# Designing a minibinder for the GRK6 RGS domain

The target is the RGS domain of mouse G protein-coupled receptor kinase 6 (GRK6): YHSLCERQPIGRLLFREFCATRPELTRCTAFLDGVSEYEVTPDEKRKACGRRLMQNFLSHTGPDLIPEVPRQLVSNCAQRLEQGPCKDLFQELTRLTHEYLSTAPFADYLDSIYFNRFL

The starting design is a 75-residue minibinder: SLSPAEREAKRREYEPNRPEFLEVFTDALLERRRELNEREGKTPEEIERDLAEYKKKAEPYAEELYERYVEQQLN

The two are predicted to dock like this:
Amino acid sequence: YHSLCERQPIGRLLFREFCATRPELTRCTAFLDGVSEYEVTPDEKRKACGRRLMQNFLSHTGPDLIPEVPRQLVSNCAQRLEQGPCKDLFQELTRLTHEYLSTAPFADYLDSIYFNRFL
Amino acid sequence: SLSPAEREAKRREYEPNRPEFLEVFTDALLERRRELNEREGKTPEEIERDLAEYKKKAEPYAEELYERYVEQQLN
């Protein structure tokens, strides 16, 4: 999963095109992109960036980011964000999101025309 | 619209990634093919023969796919 779908620029593009066919997977890839932006955001703007990310993907009232998202982890991220927006704040949620994508979504990708169109 | 020289310069920026993509993508194709062969109950000798033939198709496919998607990024 990691080498094929995330590490390689063209491989990432292909996997993301597959994900774009499913709203729940698009939410996952949009979250991962949002975390990447958060991590490079200047200190003075990082808290506002993190608040938007929390609201867009981790809201109690919105769709879950992944199945069985740990609510304690989300609450801890919100608290830590307000105390001081460190760059690695979303690292565990990012790991869990990649782990989710590496299971059934990745298996579906390997059977898709995005991976094996001509065979 | 990029000039031919500008397109070539941008294309060269992707060139360092090409060998790793081809290796990783081809390996993924072969592993998926191996899994299908194992589910069909093929012997180890049958699997290795099939994979050798499959690789001849998989490598040109990975090359074509890489070139197609790089061209999309240049446009």

Two binder helices cover a site with a hydrophobic center, formed by target Leu4, Pro9, Ile10, Leu13, Leu14 and Phe115. Around it lie the target's polar Gln8, acidic Glu17 and Asp111, and a loop running through Asn116 to Leu119. All structures and outcomes here are computed predictions, untested by experiment.

Each variant is built on, and compared with, the current lead, which at first is the starting design. Substitutions always refer to the binder.

## 1. Glu20Lys, Val24His, Tyr61Ser and Gln73Val

True or false: this variant is predicted to outperform the starting design in binding the target. False, it is predicted to underperform, so the starting design stays.

Originally, binder Glu20 forms a salt bridge with target Arg7, and Val24 rests against target Ser3 and Leu4. On the second helix, Tyr61 hydrogen-bonds to the target's loop backbone and Gln73 meets target Leu13. The variant cannot be placed reliably, so its contacts are unknown. The charge reversal and the lost ring are plausible costs, but neither is isolated.

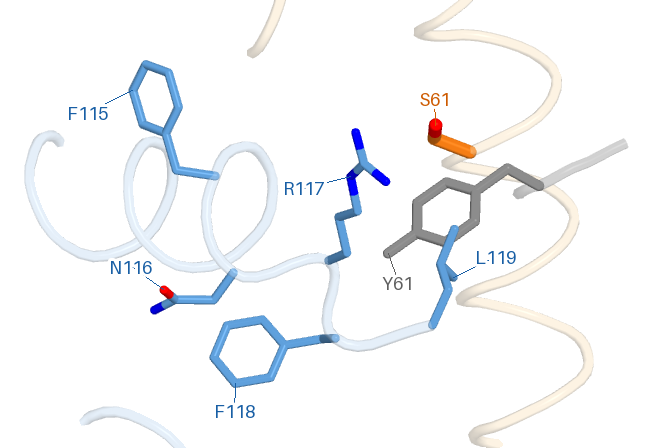
Tyr61Ser beside target Phe115 through Leu119, with the old side chain gray, the new one orange and target residues blue. Here and below, any dashes link polar atoms that lie close in one sampled model; the discussion ignores those that don't recur across predictions.

## 2. Val24Leu

What is the predicted verdict on Val24Leu? Neutral, and the substitution is not kept.

Leucine meets the same target residues as valine, Ser3 and Leu4. Nearby on the first helix, binder Phe25 and Ala28 leave target Phe115 and reach target Ile113 and Leu110, respectively. The extra bulk seems to rearrange the packing without a net gain.

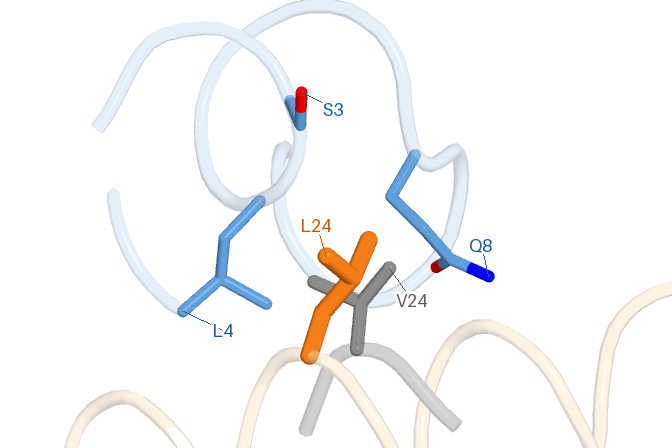
Val24Leu with target Ser3, Leu4 and Gln8.

## 3. Arg11Gln, Asn17Gln, Leu36Lys and Tyr69Leu

In what direction, if any, would these substitutions move predicted binding? Upward, and this variant becomes the current lead.

On the second helix, Leu69 keeps the tyrosine's contacts with target Ile10 and Leu14, but gives up target Leu13 and a hydrogen bond to target Glu17. Binder Gln17 lies against target Pro9 as asparagine does, while positions 11 and 36 have no stable target contact before or after. Elsewhere, binder Arg32 gains a hydrogen bond to the backbone of target Ala107. Leucine may suit the hydrophobic patch, but no single substitution can take the credit.

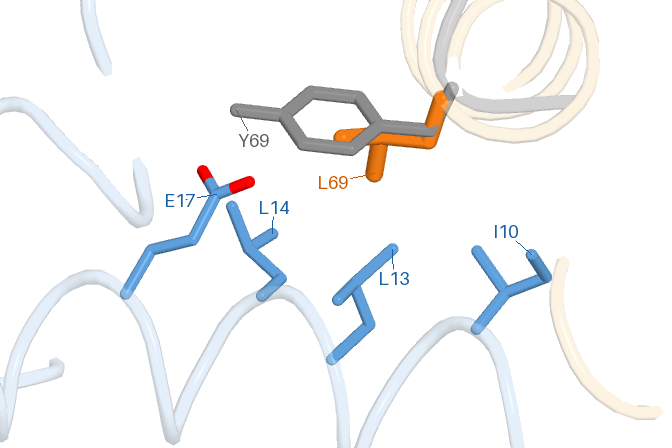
Tyr69Leu with target Ile10, Leu13, Leu14 and Glu17.

## 4. Val24Leu, Glu64Arg and Leu65Val

Does this combination hurt or help predicted binding? It helps greatly, and the variant becomes the current lead.

Binder Leu24 still meets target Ser3 and Leu4, the shorter Val65 only grazes target Leu14, and position 64 remains without a lasting contact. Binder Gln17 gains hydrogen bonds to target Gln8 and binder Phe21 reaches target Leu4, although the salt bridge to target Arg7 disappears. Since Val24Leu alone is neutral in the starting design, the gain probably depends on the other substitutions or on the new context.

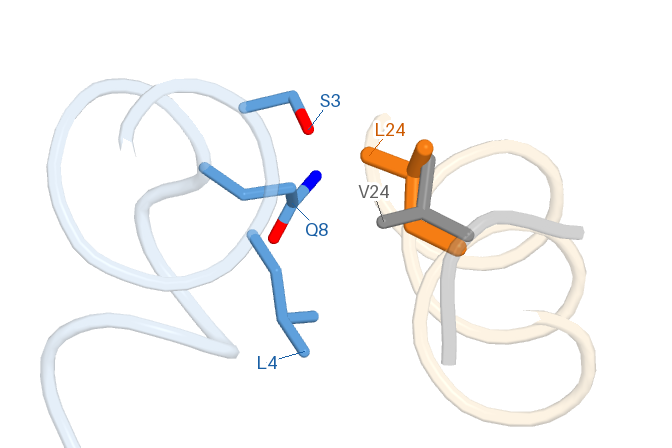
Val24Leu beside target Ser3, Leu4 and Gln8.

## 5. Tyr14Pro, Phe21Tyr, Lys57Glu and Leu69Phe

True or false: this variant is expected to bind better than the current lead. False, it is expected to bind far worse and is dropped.

In the lead, binder Tyr14, Phe21 and Leu69 surround target Ile10, while Lys57 has no stable partner. The variant yields no trustworthy bound structure. Proline may disrupt the first helix, and the larger side chains at 21 and 69 may crowd the interface, but these effects cannot be separated.

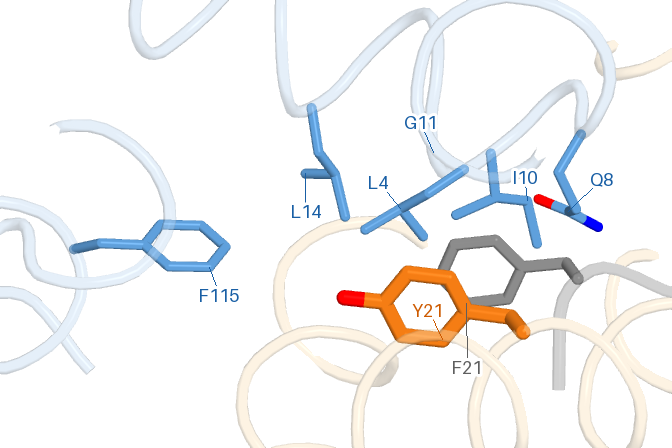
Phe21Tyr with target Leu4, Gln8, Ile10, Gly11, Leu14 and Phe115.

## 6. Arg32Ile

What verdict does the prediction give Arg32Ile? Strongly detrimental, so arginine stays.

On the first helix, Arg32 lies against target Leu110 and forms a salt bridge with target Asp111. Isoleucine keeps the former and reaches target Tyr114, but cannot pair with an acid. Binder Phe25 and Ala28 also lose target Phe115, suggesting that the salt bridge helps position the neighboring hydrophobic residues.

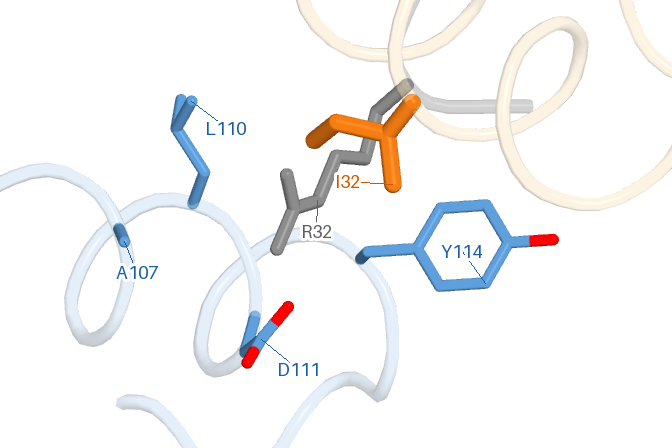
Arg32Ile with target Ala107, Leu110, Asp111 and Tyr114.

## 7. Gln73Leu

Which way, if at all, would Gln73Leu move computed binding? Sharply downward, and the lead is unchanged.

Both side chains touch target Leu13 from the end of the second helix. Binder Gln72 gains a hydrogen bond to target Glu17, while binder Tyr54 loses one to target Asn116. These modest changes do not explain so large a drop.

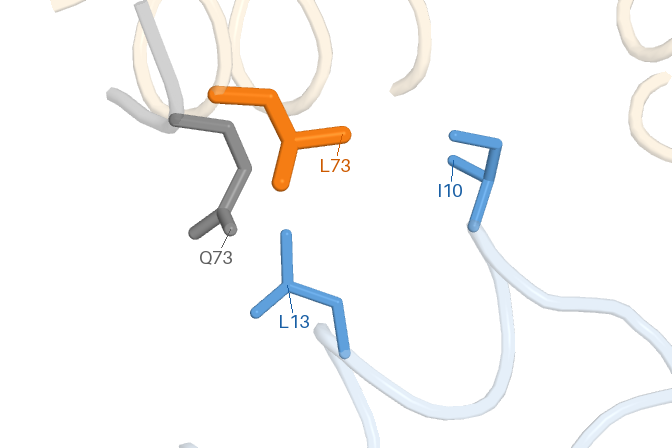
Gln73Leu with target Ile10 and Leu13.

## 8. Glu13Tyr

Is Glu13Tyr predicted to hurt or help binding? It helps, and this variant becomes the current lead.

On the first helix, Glu13 has no lasting target contact, whereas tyrosine settles against target Pro9. Binder Gln17 also reaches target Ile10. Aromatic rings stack well against proline, so the gain plausibly comes from covering more of this edge of the site.

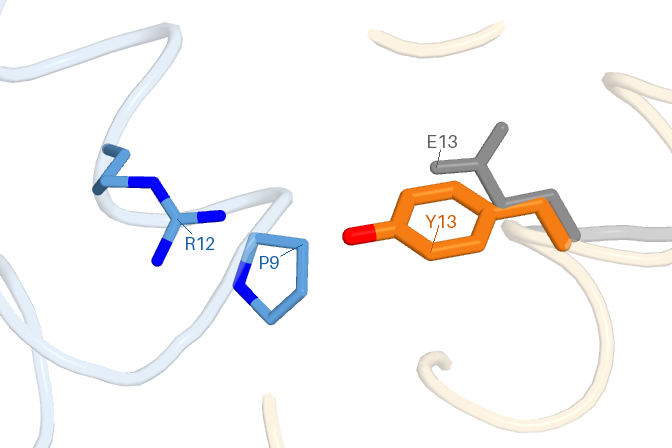
Glu13Tyr with target Pro9 and Arg12.

## 9. Phe25Leu

True or false: the Phe25Leu variant would outperform the current lead in modelled binding. False, it would fall far short, so phenylalanine stays.

From the first helix, Phe25 spans target Leu4, Leu14 and Phe115. Leucine retains only Leu4, and binder Ala28 and Leu29 lose target Phe115 too. Hydrophobicity alone appears insufficient here, since the ring's reach probably ties the target's helical patch and loop into one interface.

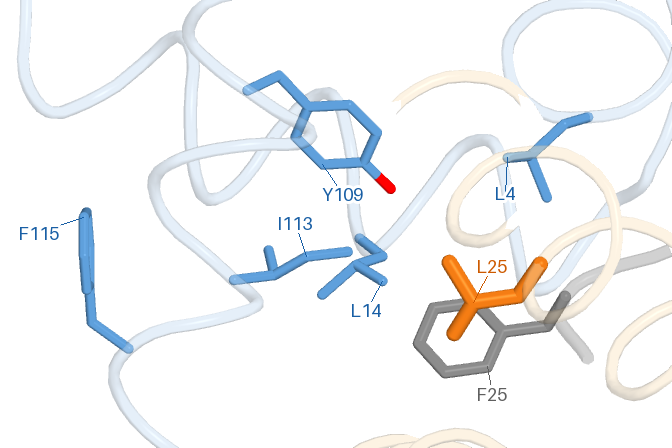
Phe25Leu with target Leu4, Leu14, Tyr109, Ile113 and Phe115.

## 10. Tyr14Trp

What is the computed verdict on Tyr14Trp? Detrimental, and the lead keeps tyrosine.

Tryptophan preserves this first-helix position's contacts with target Ile10 and Leu13 and adds target Pro9. However, binder Tyr13 loses that proline, and binder Leu69 loses target Leu13. The larger ring seems to take surface that its neighbors already cover.

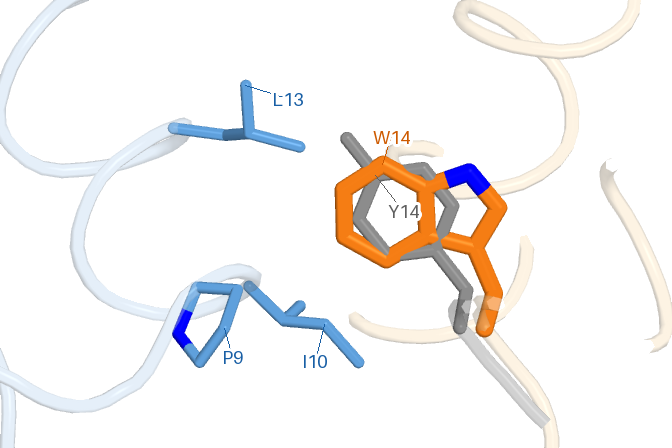
Tyr14Trp with target Pro9, Ile10 and Leu13.

## 11. Arg32Trp

In what direction, if any, is Arg32Trp expected to move binding? Downward, so it is not adopted.

Tryptophan stays against target Leu110, hydrogen-bonds to its backbone and to target Asp111, and reaches target Phe115 and Asn116. The salt bridge, however, is gone. Both uncharged replacements, isoleucine and tryptophan, fall short, which suggests that charge pairing matters more here than added contact.

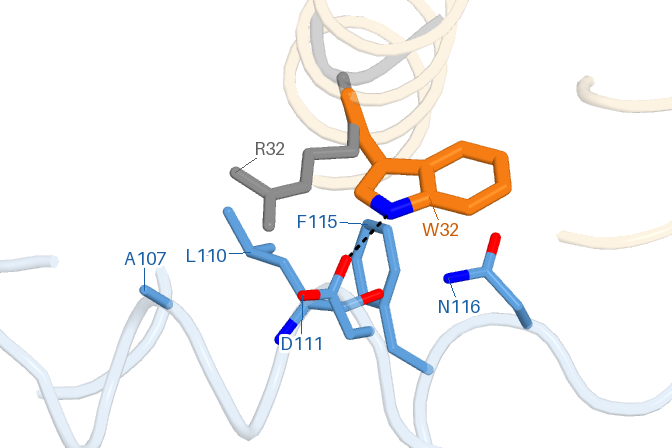
Arg32Trp with target Ala107, Leu110, Asp111, Phe115 and Asn116.

## 12. Tyr61Gly

Does Tyr61Gly hurt or help modelled binding? It hurts, and the lead stands.

Binder Tyr61 hydrogen-bonds to the backbone of target Phe115 and Arg117 and lies against target Asn116 and Leu119. Glycine merely brushes target Phe118. Binder Phe25, Arg64 and Val65 also pick up that residue, apparently without replacing the tyrosine's hold on the loop. Glycine may loosen the second helix as well.

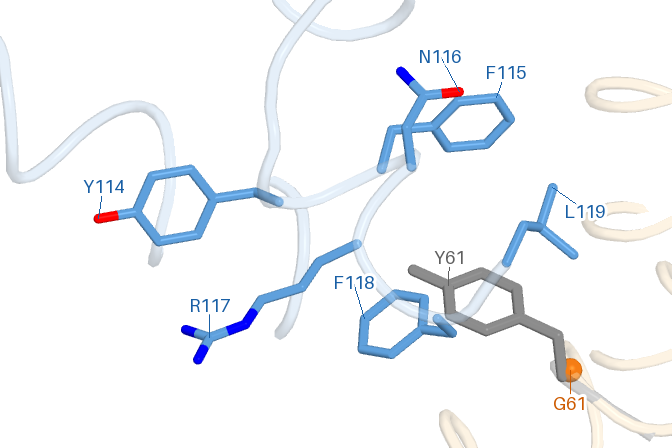
Tyr61Gly with target Tyr114 through Leu119.

## 13. Arg18Lys

True or false: the Arg18Lys variant is predicted to bind better than the current lead. False, the two roughly tie, and arginine stays.

Either side chain only skims target Ile10 from the first helix. Keeping the positive charge at such a marginal contact probably leaves little to change.

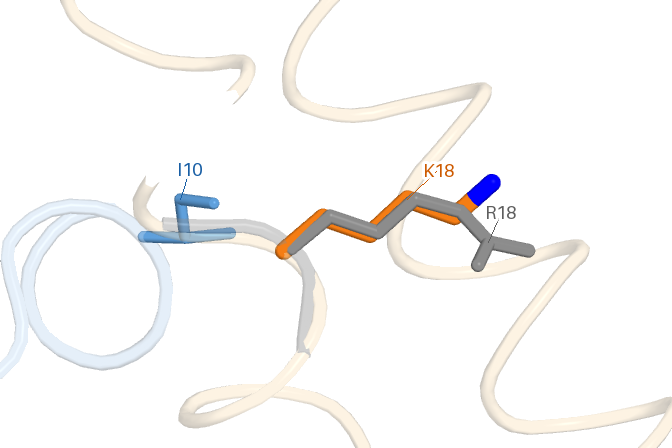
Arg18Lys with target Ile10.

## 14. Ala28Thr, Tyr54Trp and Tyr61Leu

What is the predicted verdict on this combination? Strongly detrimental, and none of it is kept.

Binder position 28 trades target Phe115 for Leu4 and Leu110. On the second helix, Trp54 and Leu61 meet target Tyr114 and Ile113, respectively, and the tyrosines' hydrogen bonds to the loop vanish. Binder Phe25 and Leu29 also lose target Phe115. A disturbed fit to the loop is a likely cause, though each substitution's share is unknown.

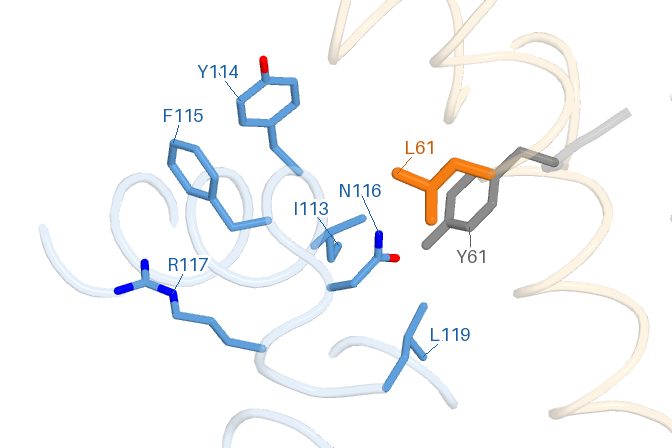
Tyr61Leu with target Ile113 through Arg117 and Leu119.

## 15. Phe21Tyr, Tyr54Asn and Tyr61Asn

Which way, if at all, would these substitutions shift predicted binding? Far downward, leaving the lead in place.

Binder Tyr21 keeps target Ile10 and Gly11 but exchanges Leu4 for Gln8. Binder Asn54 has no stable contact, and Asn61 touches only target Phe118. Asparagine is polar but probably too short to reproduce the tyrosines' hydrogen bonds to the loop. The added hydroxyl at 21 may also carry a cost.

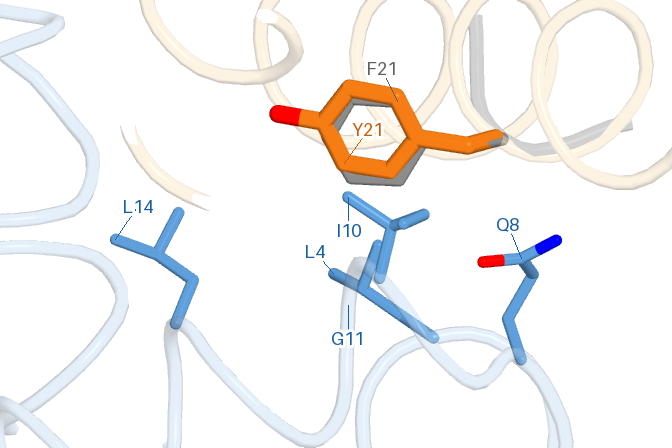
Phe21Tyr with target Leu4, Gln8, Ile10, Gly11 and Leu14.

## 16. Gln17Ile, Lys57Asn and Val70Ile

Is this set expected to hurt or help binding? It hurts greatly and is set aside.

Binder Ile17 retains the backbone hydrogen bond to target Gln8 and the contact with target Pro9, but loses glutamine's side-chain hydrogen bond and its contact with target Ile10. Binder Ile70 meets Ile10 more fully than valine does, while position 57 loses a faint touch on target Leu119. Binder Tyr14 and Leu69 both lose target Leu13. The missing amide at 17 may matter, but it is not tested alone.

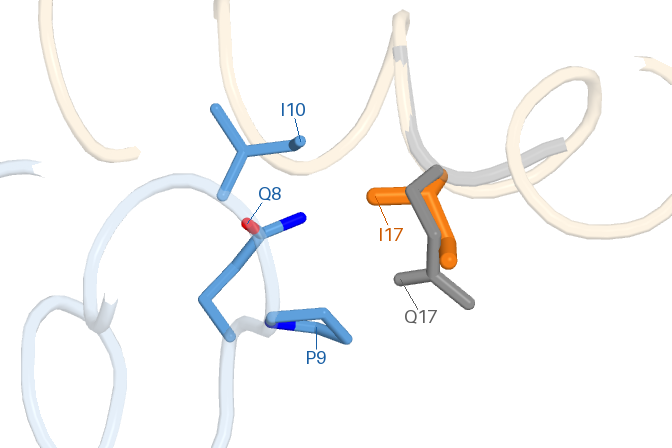
Gln17Ile with target Gln8, Pro9 and Ile10.

## 17. Tyr13Phe, Gln17Val, Phe21Tyr and Val65Ser

True or false: this variant would surpass the current lead in computed binding. False, it would do far worse, and the lead is retained.

In the lead, binder Tyr13, Gln17 and Phe21 cover target Gln8 through Gly11, and Val65 grazes target Leu14. The variant's placement is too uncertain to assign new contacts. Valine cannot make glutamine's side-chain hydrogen bond, and Tyr21 would bring a hydroxyl to a largely nonpolar patch, so either could contribute.

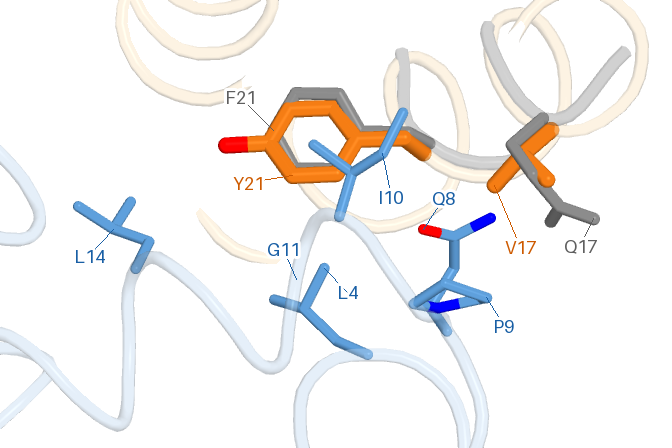
Phe21Tyr and Gln17Val, with the variant laid onto the earlier design's pose, beside target Leu4, Gln8 through Gly11 and Leu14.

## The resulting design

The best design overall is variant 8: SLSPAEREAKQRYYEPQRPEFLELFTDALLERRREKNEREGKTPEEIERDLAEYKKKAEPYAERVYERLVEQQLN

It carries Arg11Gln, Glu13Tyr, Asn17Gln, Val24Leu, Leu36Lys, Glu64Arg, Leu65Val and Tyr69Leu. It is predicted to bind far better than the starting design, and its interface is modelled with confidence.

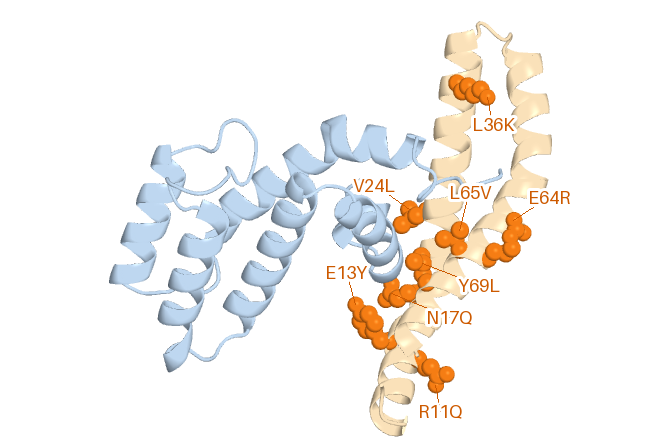
The whole final complex, with the target pale blue, the binder pale orange and side chains that differ from the start as orange spheres.

## What this target wants from a binder

The predictions favor a closely fitted hydrophobic center. Binder Phe25 bridges target Leu4, Leu14 and Phe115, supported by binder Phe21, Leu24, Ala28, Leu29 and Leu69. Tyrosines at binder positions 13 and 14 extend that cover over target Pro9, Ile10 and Leu13.

Around the center, they favor specific polar partners: Arg32 for target Asp111, and Tyr61 for the target's loop backbone. Binder Gln17 and Tyr54 hydrogen-bond to target Gln8 and Asn116, respectively, although their value is inferred only from combined substitutions. Glutamine is also preferred to leucine at binder position 73, for reasons the contacts leave unclear.

The predictions argue against removing the binder's charge at 32, giving up the rings at 25 or 61, or enlarging the ring at 14. Phe21Tyr also deserves caution: it is never tried alone, but every variant carrying it is predicted to bind far worse.